# Substitutions in a minibinder against an Acinetobacter Bap-family domain

The most distinctive residue of this site was the target's only cysteine, one position from the end of its chain. The target was a BapA/Bap/LapF family prefix-like domain-containing protein from Acinetobacter, possibly just one domain of it, and the binder was a helical minibinder of 92 residues.

Target: MKEIQLINKKTKEKIQMNADTVRIDQSSIVKIKISKSDIVQMSQDGTNLILVLRSGERLVVENFYANNHEDLTSSLVIEEQSGTLCG

Starting binder: SFEDDIDYIRSIIDDLIEQAKPQKVSPKKAIEDIKLILELLLEELEEELEEEEEGEEGEEEKREKLKILRIYIYYILEVYEKYIYEYEKYKN

A model of the two together, with the target as the first chain:
Amino acid sequence: MKEIQLINKKTKEKIQMNADTVRIDQSSIVKIKISKSDIVQMSQDGTNLILVLRSGERLVVENFYANNHEDLTSSLVIEEQSGTLCG
Amino acid sequence: SFEDDIDYIRSIIDDLIEQAKPQKVSPKKAIEDIKLILELLLEELEEELEEEEEGEEGEEEKREKLKILRIYIYYILEVYEKYIYEYEKYKN
């Protein structure tokens, strides 16, 4: 499981969780606390974003690509696990 | 280090721009997304600064680094706000 923060782009509402699968209902920023070097593969499966990690774990963001109209796109942010900005 | 924090902020901006290209997100929308993320980072920074005001002896350098980073983020936010303003003005 990884720390994931969902931020709704319209309301700016934040939801913090630890999960390996998350589902978004609205255009969101998805912040994941992992190292970029741990990501082996990033792919799309239907409307879902799939991250395969070096550990063998999979992170799934369901509906990440749903409603790909210009105002409804979601964004992925990879945040290092240090607990401060970068350090 | 301060340089590592700058690189982190720049990498976030670069990632958002690269994500916007294949999804054909408008330049204005892409900048609004960047602005939102920078505002969230600023909130985190402000929280950390409040903790450091009660901070440990010898943490003055960290507190000063955070204050400078706050100014940097504010500067970037002002640049993007100006760009959005000019974009909307020119479009009309």
């Amino acid at each position: 499981m990884k720390e994931i923060q969902l931020i709704n782009k319209k309301t700016k509402e934040k939801i913090q969780m630890n999960a390996d699968t998350v589902r978004i209902d609205q255009s969101s920023i998805v912040k994941i606390k992992i190292s970029k070097s741990d990501i082996v593969q990033m792919s799309q499966d239907g409307t879902n974003l799939i991250l395969v990690l070096r550990s063998g774990e999979r992170l799934v963001v369901e509906n990440f690509y749903a409603n790909n109209h210009e105002d409804l796109t979601s964004s992925l942010v990879i945040e290092e696990q240090s607990g401060t900005l970068c350090g | 280090s301060f340089e590592d924090d700058i690189d982190y902020i720049r990498s976030i901006i670069d990632d958002l721009i690269e994500q916007a290209k294949p999804q054909k997100v408008s330049p204005k929308k892409a900048i609004e997304d960047i602005k939102l993320i920078l505002e969230l980072l600023l909130e985190e920074l402000e929280e950390e600064l409040e903790e450091e005001e009660e901070g440990e002896e010898g943490e003055e350098e960290k507190r000063e680094k955070l204050k400078i980073l706050r100014i940097y983020i504010y500067y970037i936010l002002e640049v993007y706000e100006k760009y959005i303003y000019e974009y909307e003005k020119y479009k009309n």

All structures and binding changes here were computed, and none was measured at the bench. Each variant was built on the best design so far, called the reference, and compared with it.

## Helices 1 and 2 against the target's strands

The first variant was E44K. In helix 2, Glu44 formed a salt bridge with target Lys31 but also sat near the like charge of target Glu79. Predicted binding did not change, and the starting design stayed the reference. Lys44 gave up the bridge, lay against target Leu85 and hydrogen-bonded to the backbone of target Gly87, apparently an even trade.

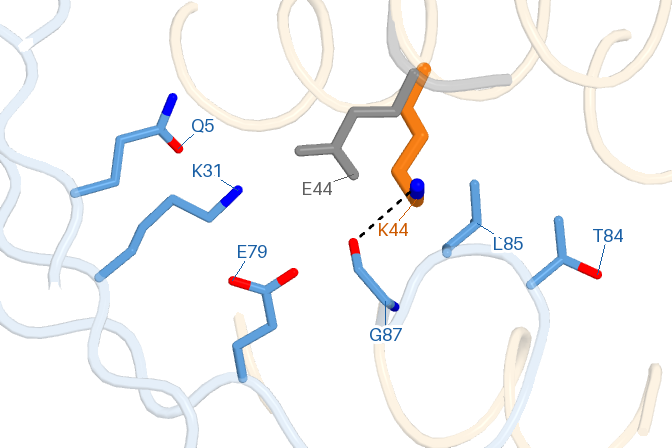
E44K, with the old side chain in gray, the new one in orange, and target residues including Lys31, Glu79, Leu85 and Gly87 in blue. In every panel, a dashed line is a polar contact in that particular model; the discussion ignores those that don't recur across predictions.

Q19W and S26K came together. Gln19, in helix 1, touched target Leu76 and hydrogen-bonded to its backbone, while Ser26, in the following loop, only grazed target Glu70. The pair was flagged for lower predicted affinity. Trp19 reached target Met42, Phe64, Tyr65 and Leu76 but lost the hydrogen bond, Lys26 found no steady partner, and the binder shifted on the target. Either substitution could have been responsible.

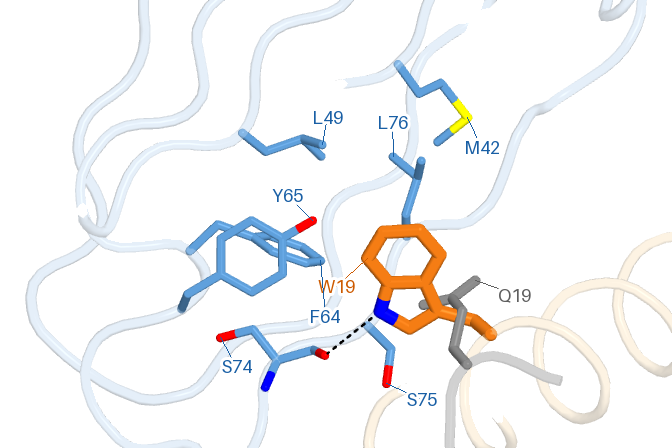
Q19W with target Met42, Phe64, Tyr65 and Leu76.

E39Y and L41I both lay in helix 2, where Glu39 had no lasting target contact and Leu41 just brushed target Leu85. No effect on affinity was predicted. The new residues were as peripheral as the old, which probably explained the tolerance, although binder Ile37 lost contact with target Ile29 and Val77.

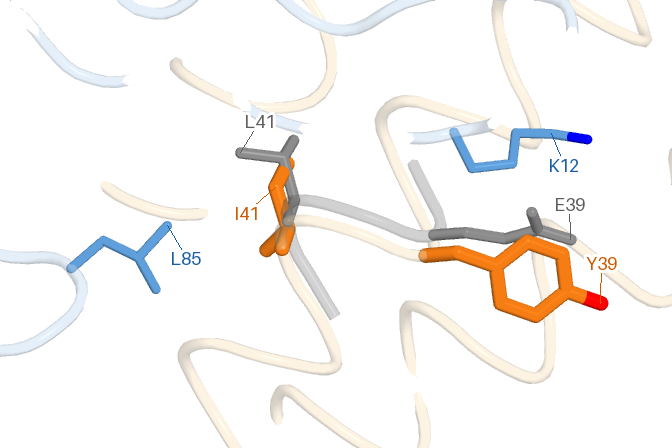
L41I and E39Y with target Lys12 and Leu85.

Q19M changed only Gln19, the hydrogen-bonding partner of the target's Leu76 backbone. As a result, predicted affinity decreased. Met19 touched target Phe64 and Leu76, but the bond was gone and the binder shifted again. Both replacements at this position gained nonpolar contact and lost that bond, which suggested that the glutamine amide helped hold helix 1 in register.

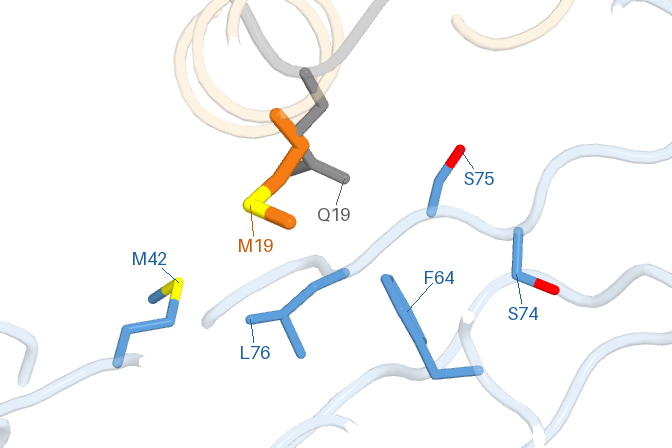
Q19M with target Phe64, Ser75 and Leu76.

L40M replaced a helix 2 leucine that rested on target Ile7. The computed call on binding was neutral. Met40 kept that contact and also reached target Lys14, so a flexible hydrophobic side chain seemed to serve about as well as a branched one.

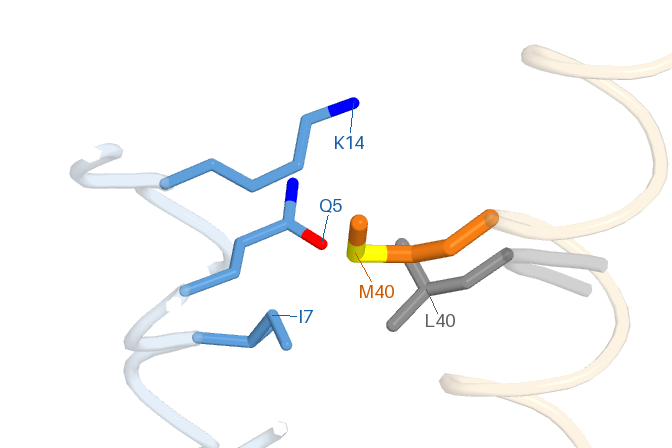
L40M with target Gln5, Ile7 and Lys14.

Next came Y8W, at a helix 1 tyrosine lying against target Glu79, Leu85 and Cys86. It left modelled binding about where it was. Trp8 touched target Glu79, Glu80 and Leu85, while binder Asp5 lost its hydrogen bond to the target's Cys86 backbone. The larger ring appeared to redistribute contacts without net gain.

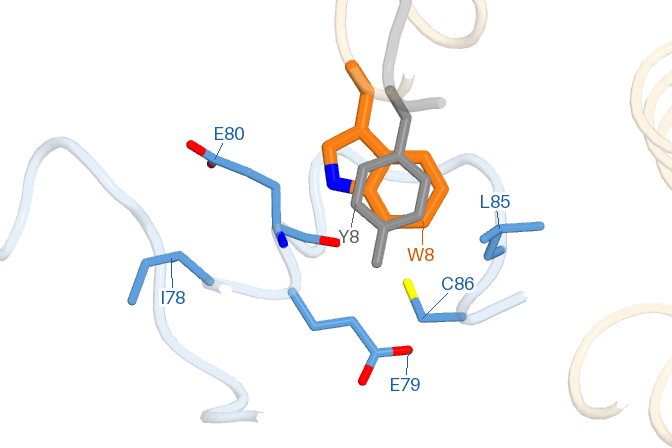
Y8W with target Glu79, Glu80, Leu85 and Cys86.

## Helix 2 and the loop leading into it

I37V removed one carbon from Ile37, which sat in helix 2 against target Ile29 and Val77. Predicted affinity went up, and this variant became the reference. Val37 kept both partners, and new contacts appeared elsewhere: binder Asp5 with target Leu85, binder Gln23 with target Tyr65, and binder Lys62 with target Cys86. The smaller side chain may have let the binder settle better against this hydrophobic patch.

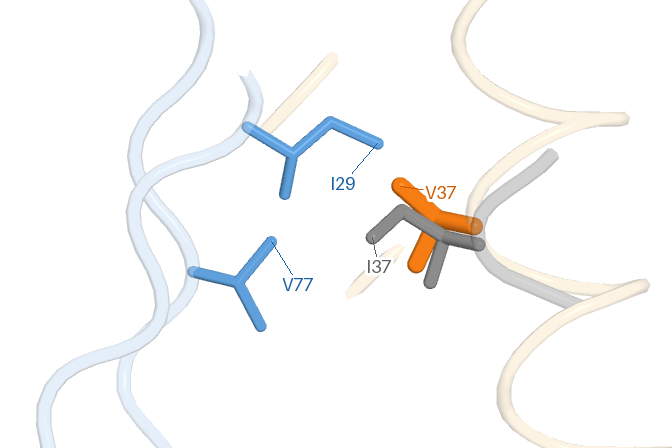
I37V with target Ile29 and Val77.

S26Y altered the loop serine, whose backbone now hydrogen-bonded to target Glu70. The predicted effect on affinity was detrimental. Tyr26 made no steady contact, and the nearby binder residues Gln23, Val25 and Lys29 lost contacts with target Tyr65, Thr73 and Asp71, respectively. A bulky ring probably disturbed the way this loop met the target.

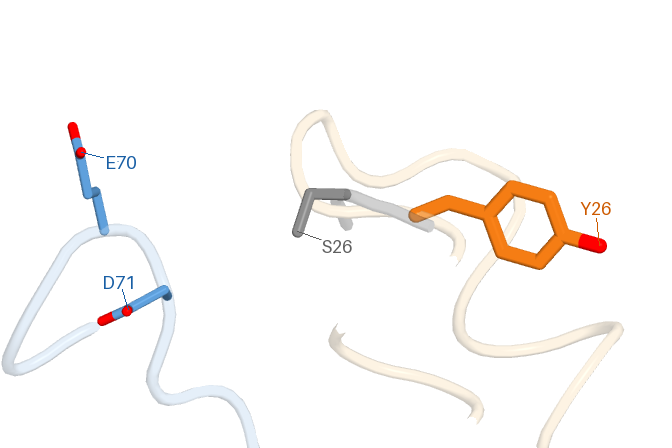
S26Y with target Glu70 and Asp71.

D5R was combined with K29S. Asp5, in helix 1, touched target Leu85, and Lys29, early in helix 2, lay against target Asp71 and near the like charge of target Lys9. With both changes, predicted affinity fell. Arg5 only skimmed target Leu85 and Cys86, while Ser29 hydrogen-bonded to target Asp71. That bond evidently did not make up for what was lost, though the two effects could not be separated.

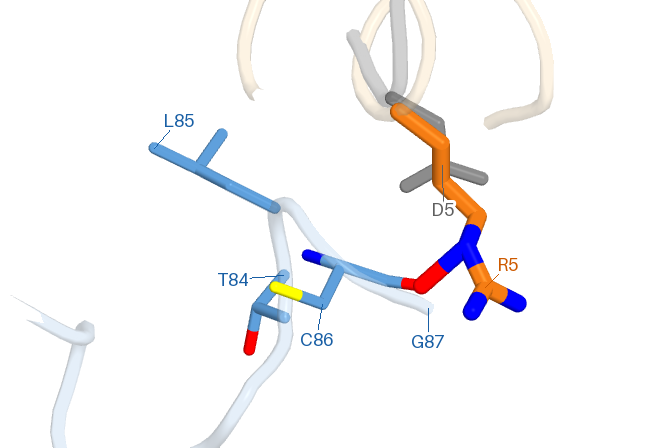
D5R with target Thr84, Leu85, Cys86 and Gly87.

E44D was paired with Y83I. Glu44 still bridged to target Lys31 near target Glu79, and Tyr83, in helix 3, had no regular target contact. The computed call was favorable, so both substitutions joined I37V in the reference. Asp44 had the same two charged neighbors as before, and Ile83 stayed out of the interface. The contacts did not explain the gain, and neither substitution could be credited alone.

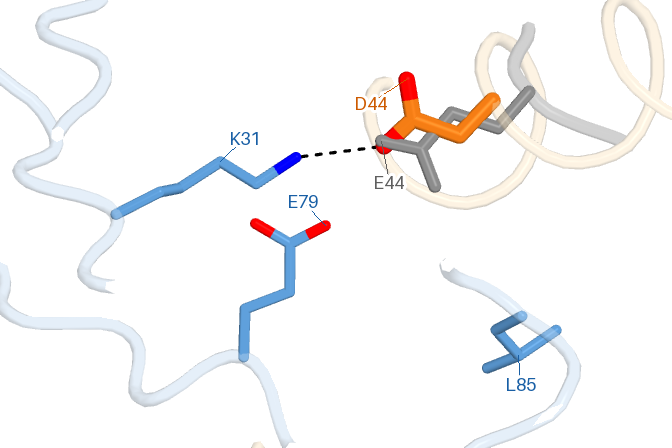
E44D with target Lys31, Glu79 and Leu85.

Then came K29L with V37I. Lys29 touched target Asp71, and Val37 sat against target Ile29 and Val77. The combination was predicted to hurt binding severely. Leu29 and Ile37 kept those same partners, so the cause was not an obvious loss of contact. Removing a positive charge beside an aspartate and undoing the earlier valine substitution could both have contributed.

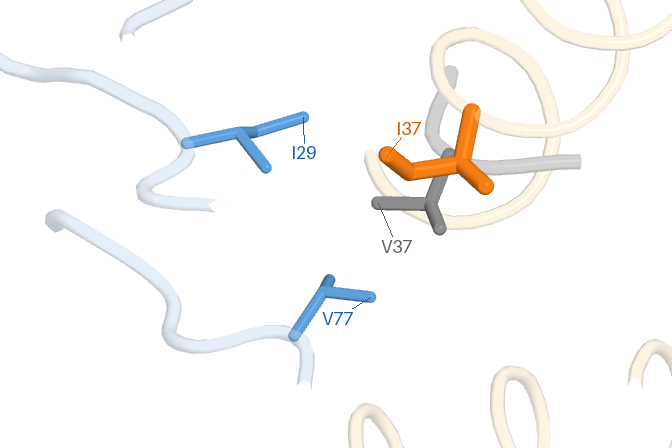
V37I with target Ile29 and Val77.

## The target's C-terminal stretch and acidic loop

Y8F took the hydroxyl off Tyr8, which in this reference touched target Glu79, Glu80 and Leu85. Predicted affinity came back flat. Phe8 retained only the Leu85 contact, suggesting that the contacts with the two glutamates were worth little in this background.

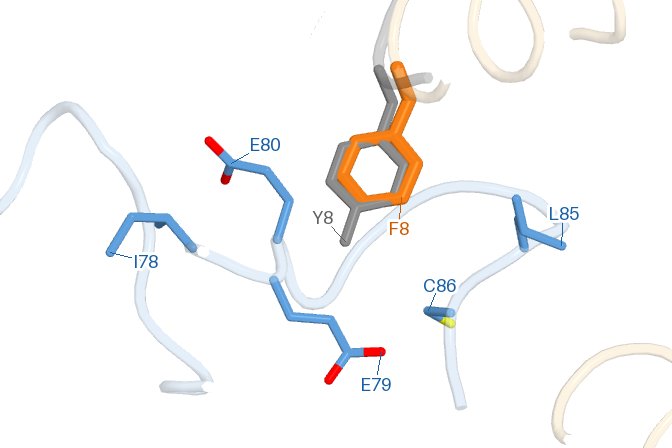
Y8F with target Glu79, Glu80 and Leu85.

L41Y put an aromatic ring in place of Leu41, the helix 2 residue that made only glancing contact with target Leu85. The expected effect on affinity was beneficial, and the substitution was carried into the reference. Tyr41 itself had no steady target contact. In helix 3, binder Lys62 gained contact with target Leu85 as binder Leu69 lost it, and binder Tyr8 left target Glu80. Any benefit was probably indirect, perhaps through the packing of the binder's own helices.

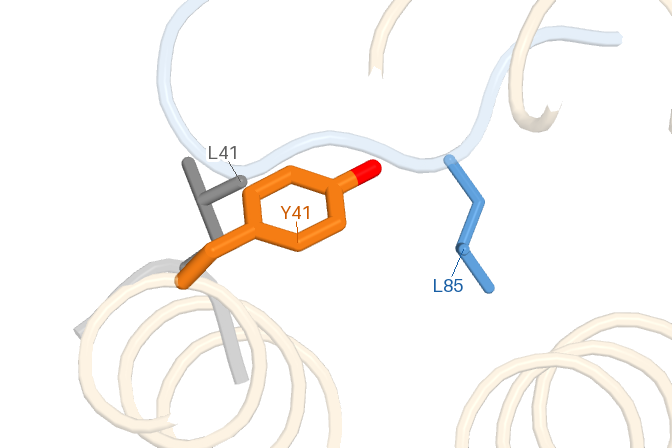
L41Y with target Leu85.

K29S was then made by itself. Lys29 now lay against both Glu70 and Asp71 of the target, still close to target Lys9. As a result of this one change, predicted affinity dropped sharply. Ser29 hardly reached target Asp71, and binder Ser26 lost its backbone hydrogen bond to target Glu70. A long, positively charged side chain seemed to suit this acidic loop well enough to outweigh any repulsion from the target's lysine.

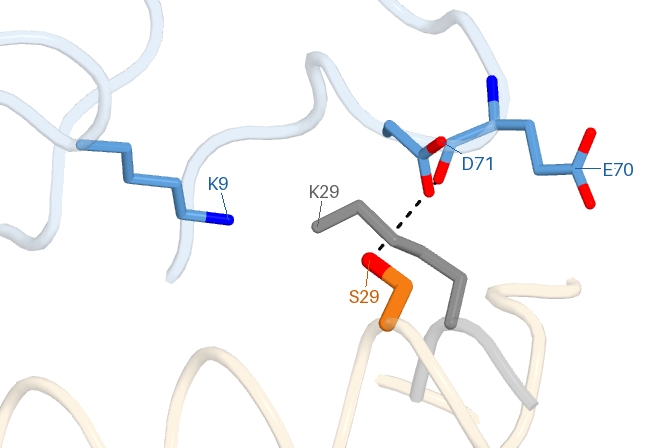
K29S with target Lys9, Glu70 and Asp71.

Y8F was repeated with Tyr41 in place, where Tyr8 only lightly touched the target from Ile78 to Gln81. The computed call was unfavorable. Phe8 and binder Tyr41 both contacted target Glu79 and Leu85, but binder Asp44 lost its salt bridge to target Lys31, and binder Ser26 its bond to target Glu70. That rearrangement may have been the cost, and it showed how a previously neutral substitution could depend on the rest of the sequence.

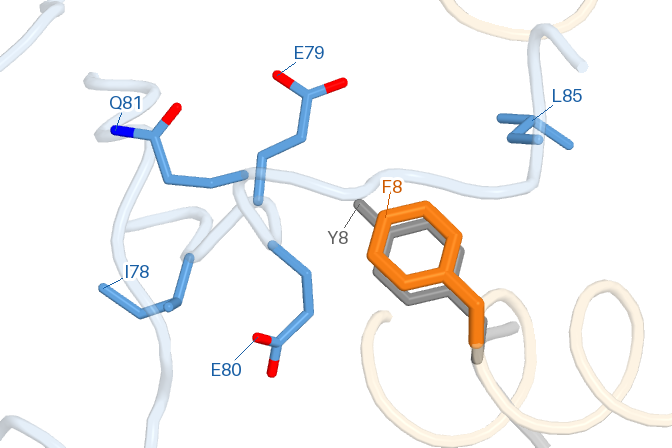
Y8F with target Ile78, Glu79, Glu80, Gln81 and Leu85.

## Hydrophobic positions and the ends of the binding face

L40V shortened the helix 2 leucine lying on target Ile7. It made no real difference to predicted binding. Val40 still reached that isoleucine, while neighboring contacts were reshuffled, with binder Leu36 trading target Ile29 for Ile7. Since leucine, methionine and valine had all served here, the position seemed to accept a range of aliphatic shapes.

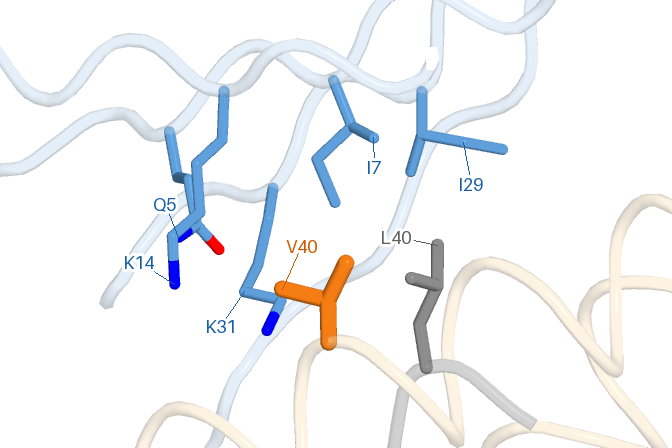
L40V with target Gln5, Ile7 and Lys14.

I73A trimmed a helix 3 isoleucine that had no consistent target contact. The variant was flagged for weaker predicted binding. Ala73 did not touch the target either, and the interface contacts offered no explanation. One possibility was that the isoleucine supported the helical bundle behind the binding face.

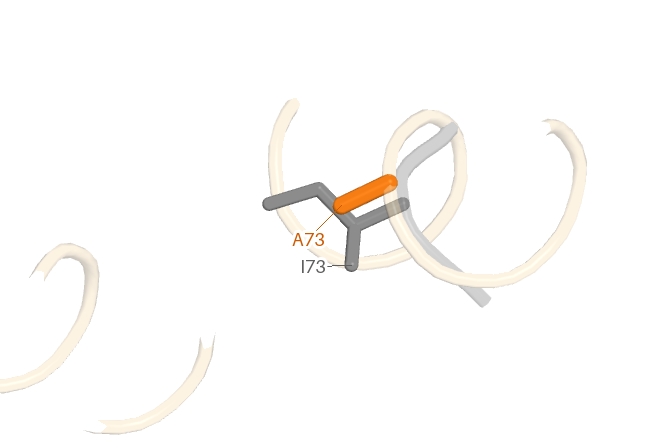
I73A, with no target residue near enough to be drawn.

D5R and K29S were paired again on the current reference. Asp5 now touched target Cys86 and hydrogen-bonded to its backbone, and Lys29 lay against target Glu70 and Asp71. The predicted effect on affinity was strongly detrimental. Arg5 had no steady contact, Ser29 kept only target Asp71, and binder Ser26 exchanged its bond to target Glu70 for one to Asp71. K29S alone had already caused a large predicted loss, so the cost of D5R remained unknown.

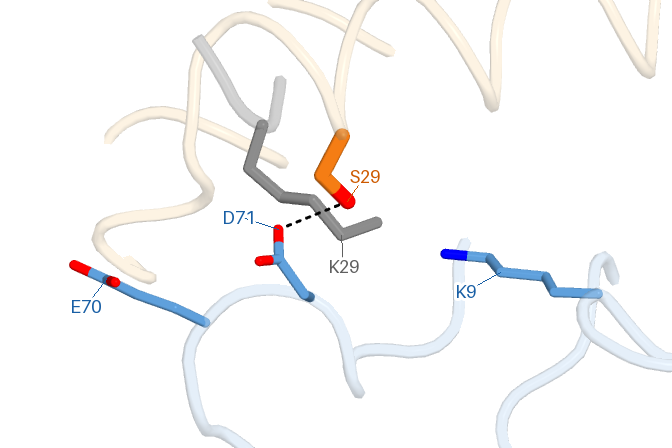
K29S with target Lys9, Glu70 and Asp71.

L36W enlarged Leu36, which sat in helix 2 against target Lys9, Lys12 and Ile29. With this substitution, predicted affinity decreased. Trp36 had the same three partners, while binder Ser26 again switched its hydrogen bond from target Glu70 to Asp71. The indole gained no new partner and may have nudged the neighboring loop out of position.

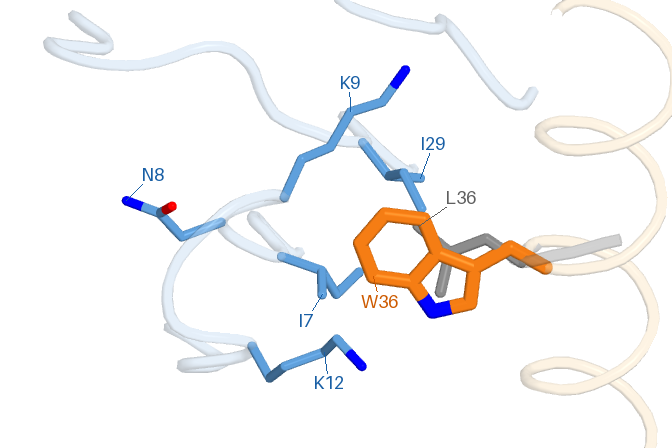
L36W with target Ile7, Lys9, Lys12 and Ile29.

## The interface as a whole

The best design carried I37V, L41Y, E44D and Y83I. It was predicted to bind far better than the starting design, and its modelled interface was a confident one.

Final binder: SFEDDIDYIRSIIDDLIEQAKPQKVSPKKAIEDIKLVLELYLEDLEEELEEEEEGEEGEEEKREKLKILRIYIYYILEVYEKIIYEYEKYKN

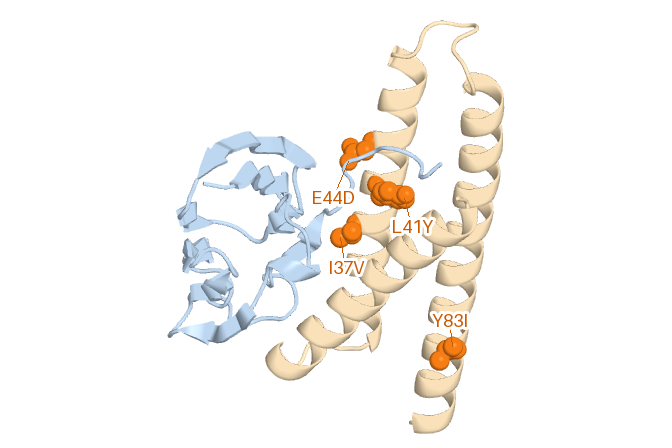
The final complex, with the target in pale blue, the binder in pale orange and the side chains that differ from the start as orange spheres.

In the middle of the interface, the predictions favored modest aliphatic side chains on helix 2. Binder position 37 did better with valine than isoleucine against target Ile29 and Val77, position 36 preferred leucine to tryptophan, and position 40 accepted leucine, methionine or valine over target Ile7.

Around that center, they favored keeping specific polar residues. The clearest was binder Lys29 beside target Glu70 and Asp71, since every variant that replaced it fared worse. Binder Gln19, bonded to the target's Leu76 backbone, and the small Ser26, bonded to target Glu70, also looked worth preserving.

The final model had salt bridges from binder Asp15 to target Lys36, from binder Asp33 to target Lys9, and from binder Asp44 to target Lys14 and Lys31. The first two acids were never varied, and lysine had been tolerated at position 44 early on. Binder Asp5 and Lys65 hydrogen-bonded to the backbone of target Cys86, though neither was tested alone. Positions with little or no contact mattered too, as the predictions favored binder Tyr41, Ile73 and, once Tyr41 was present, Tyr8.

What the predictions argued against was shortening or neutralizing binder Lys29, trading the hydrogen bond of Gln19 for nonpolar contact, putting large rings at positions 26 or 36, and trimming Ile73 to alanine.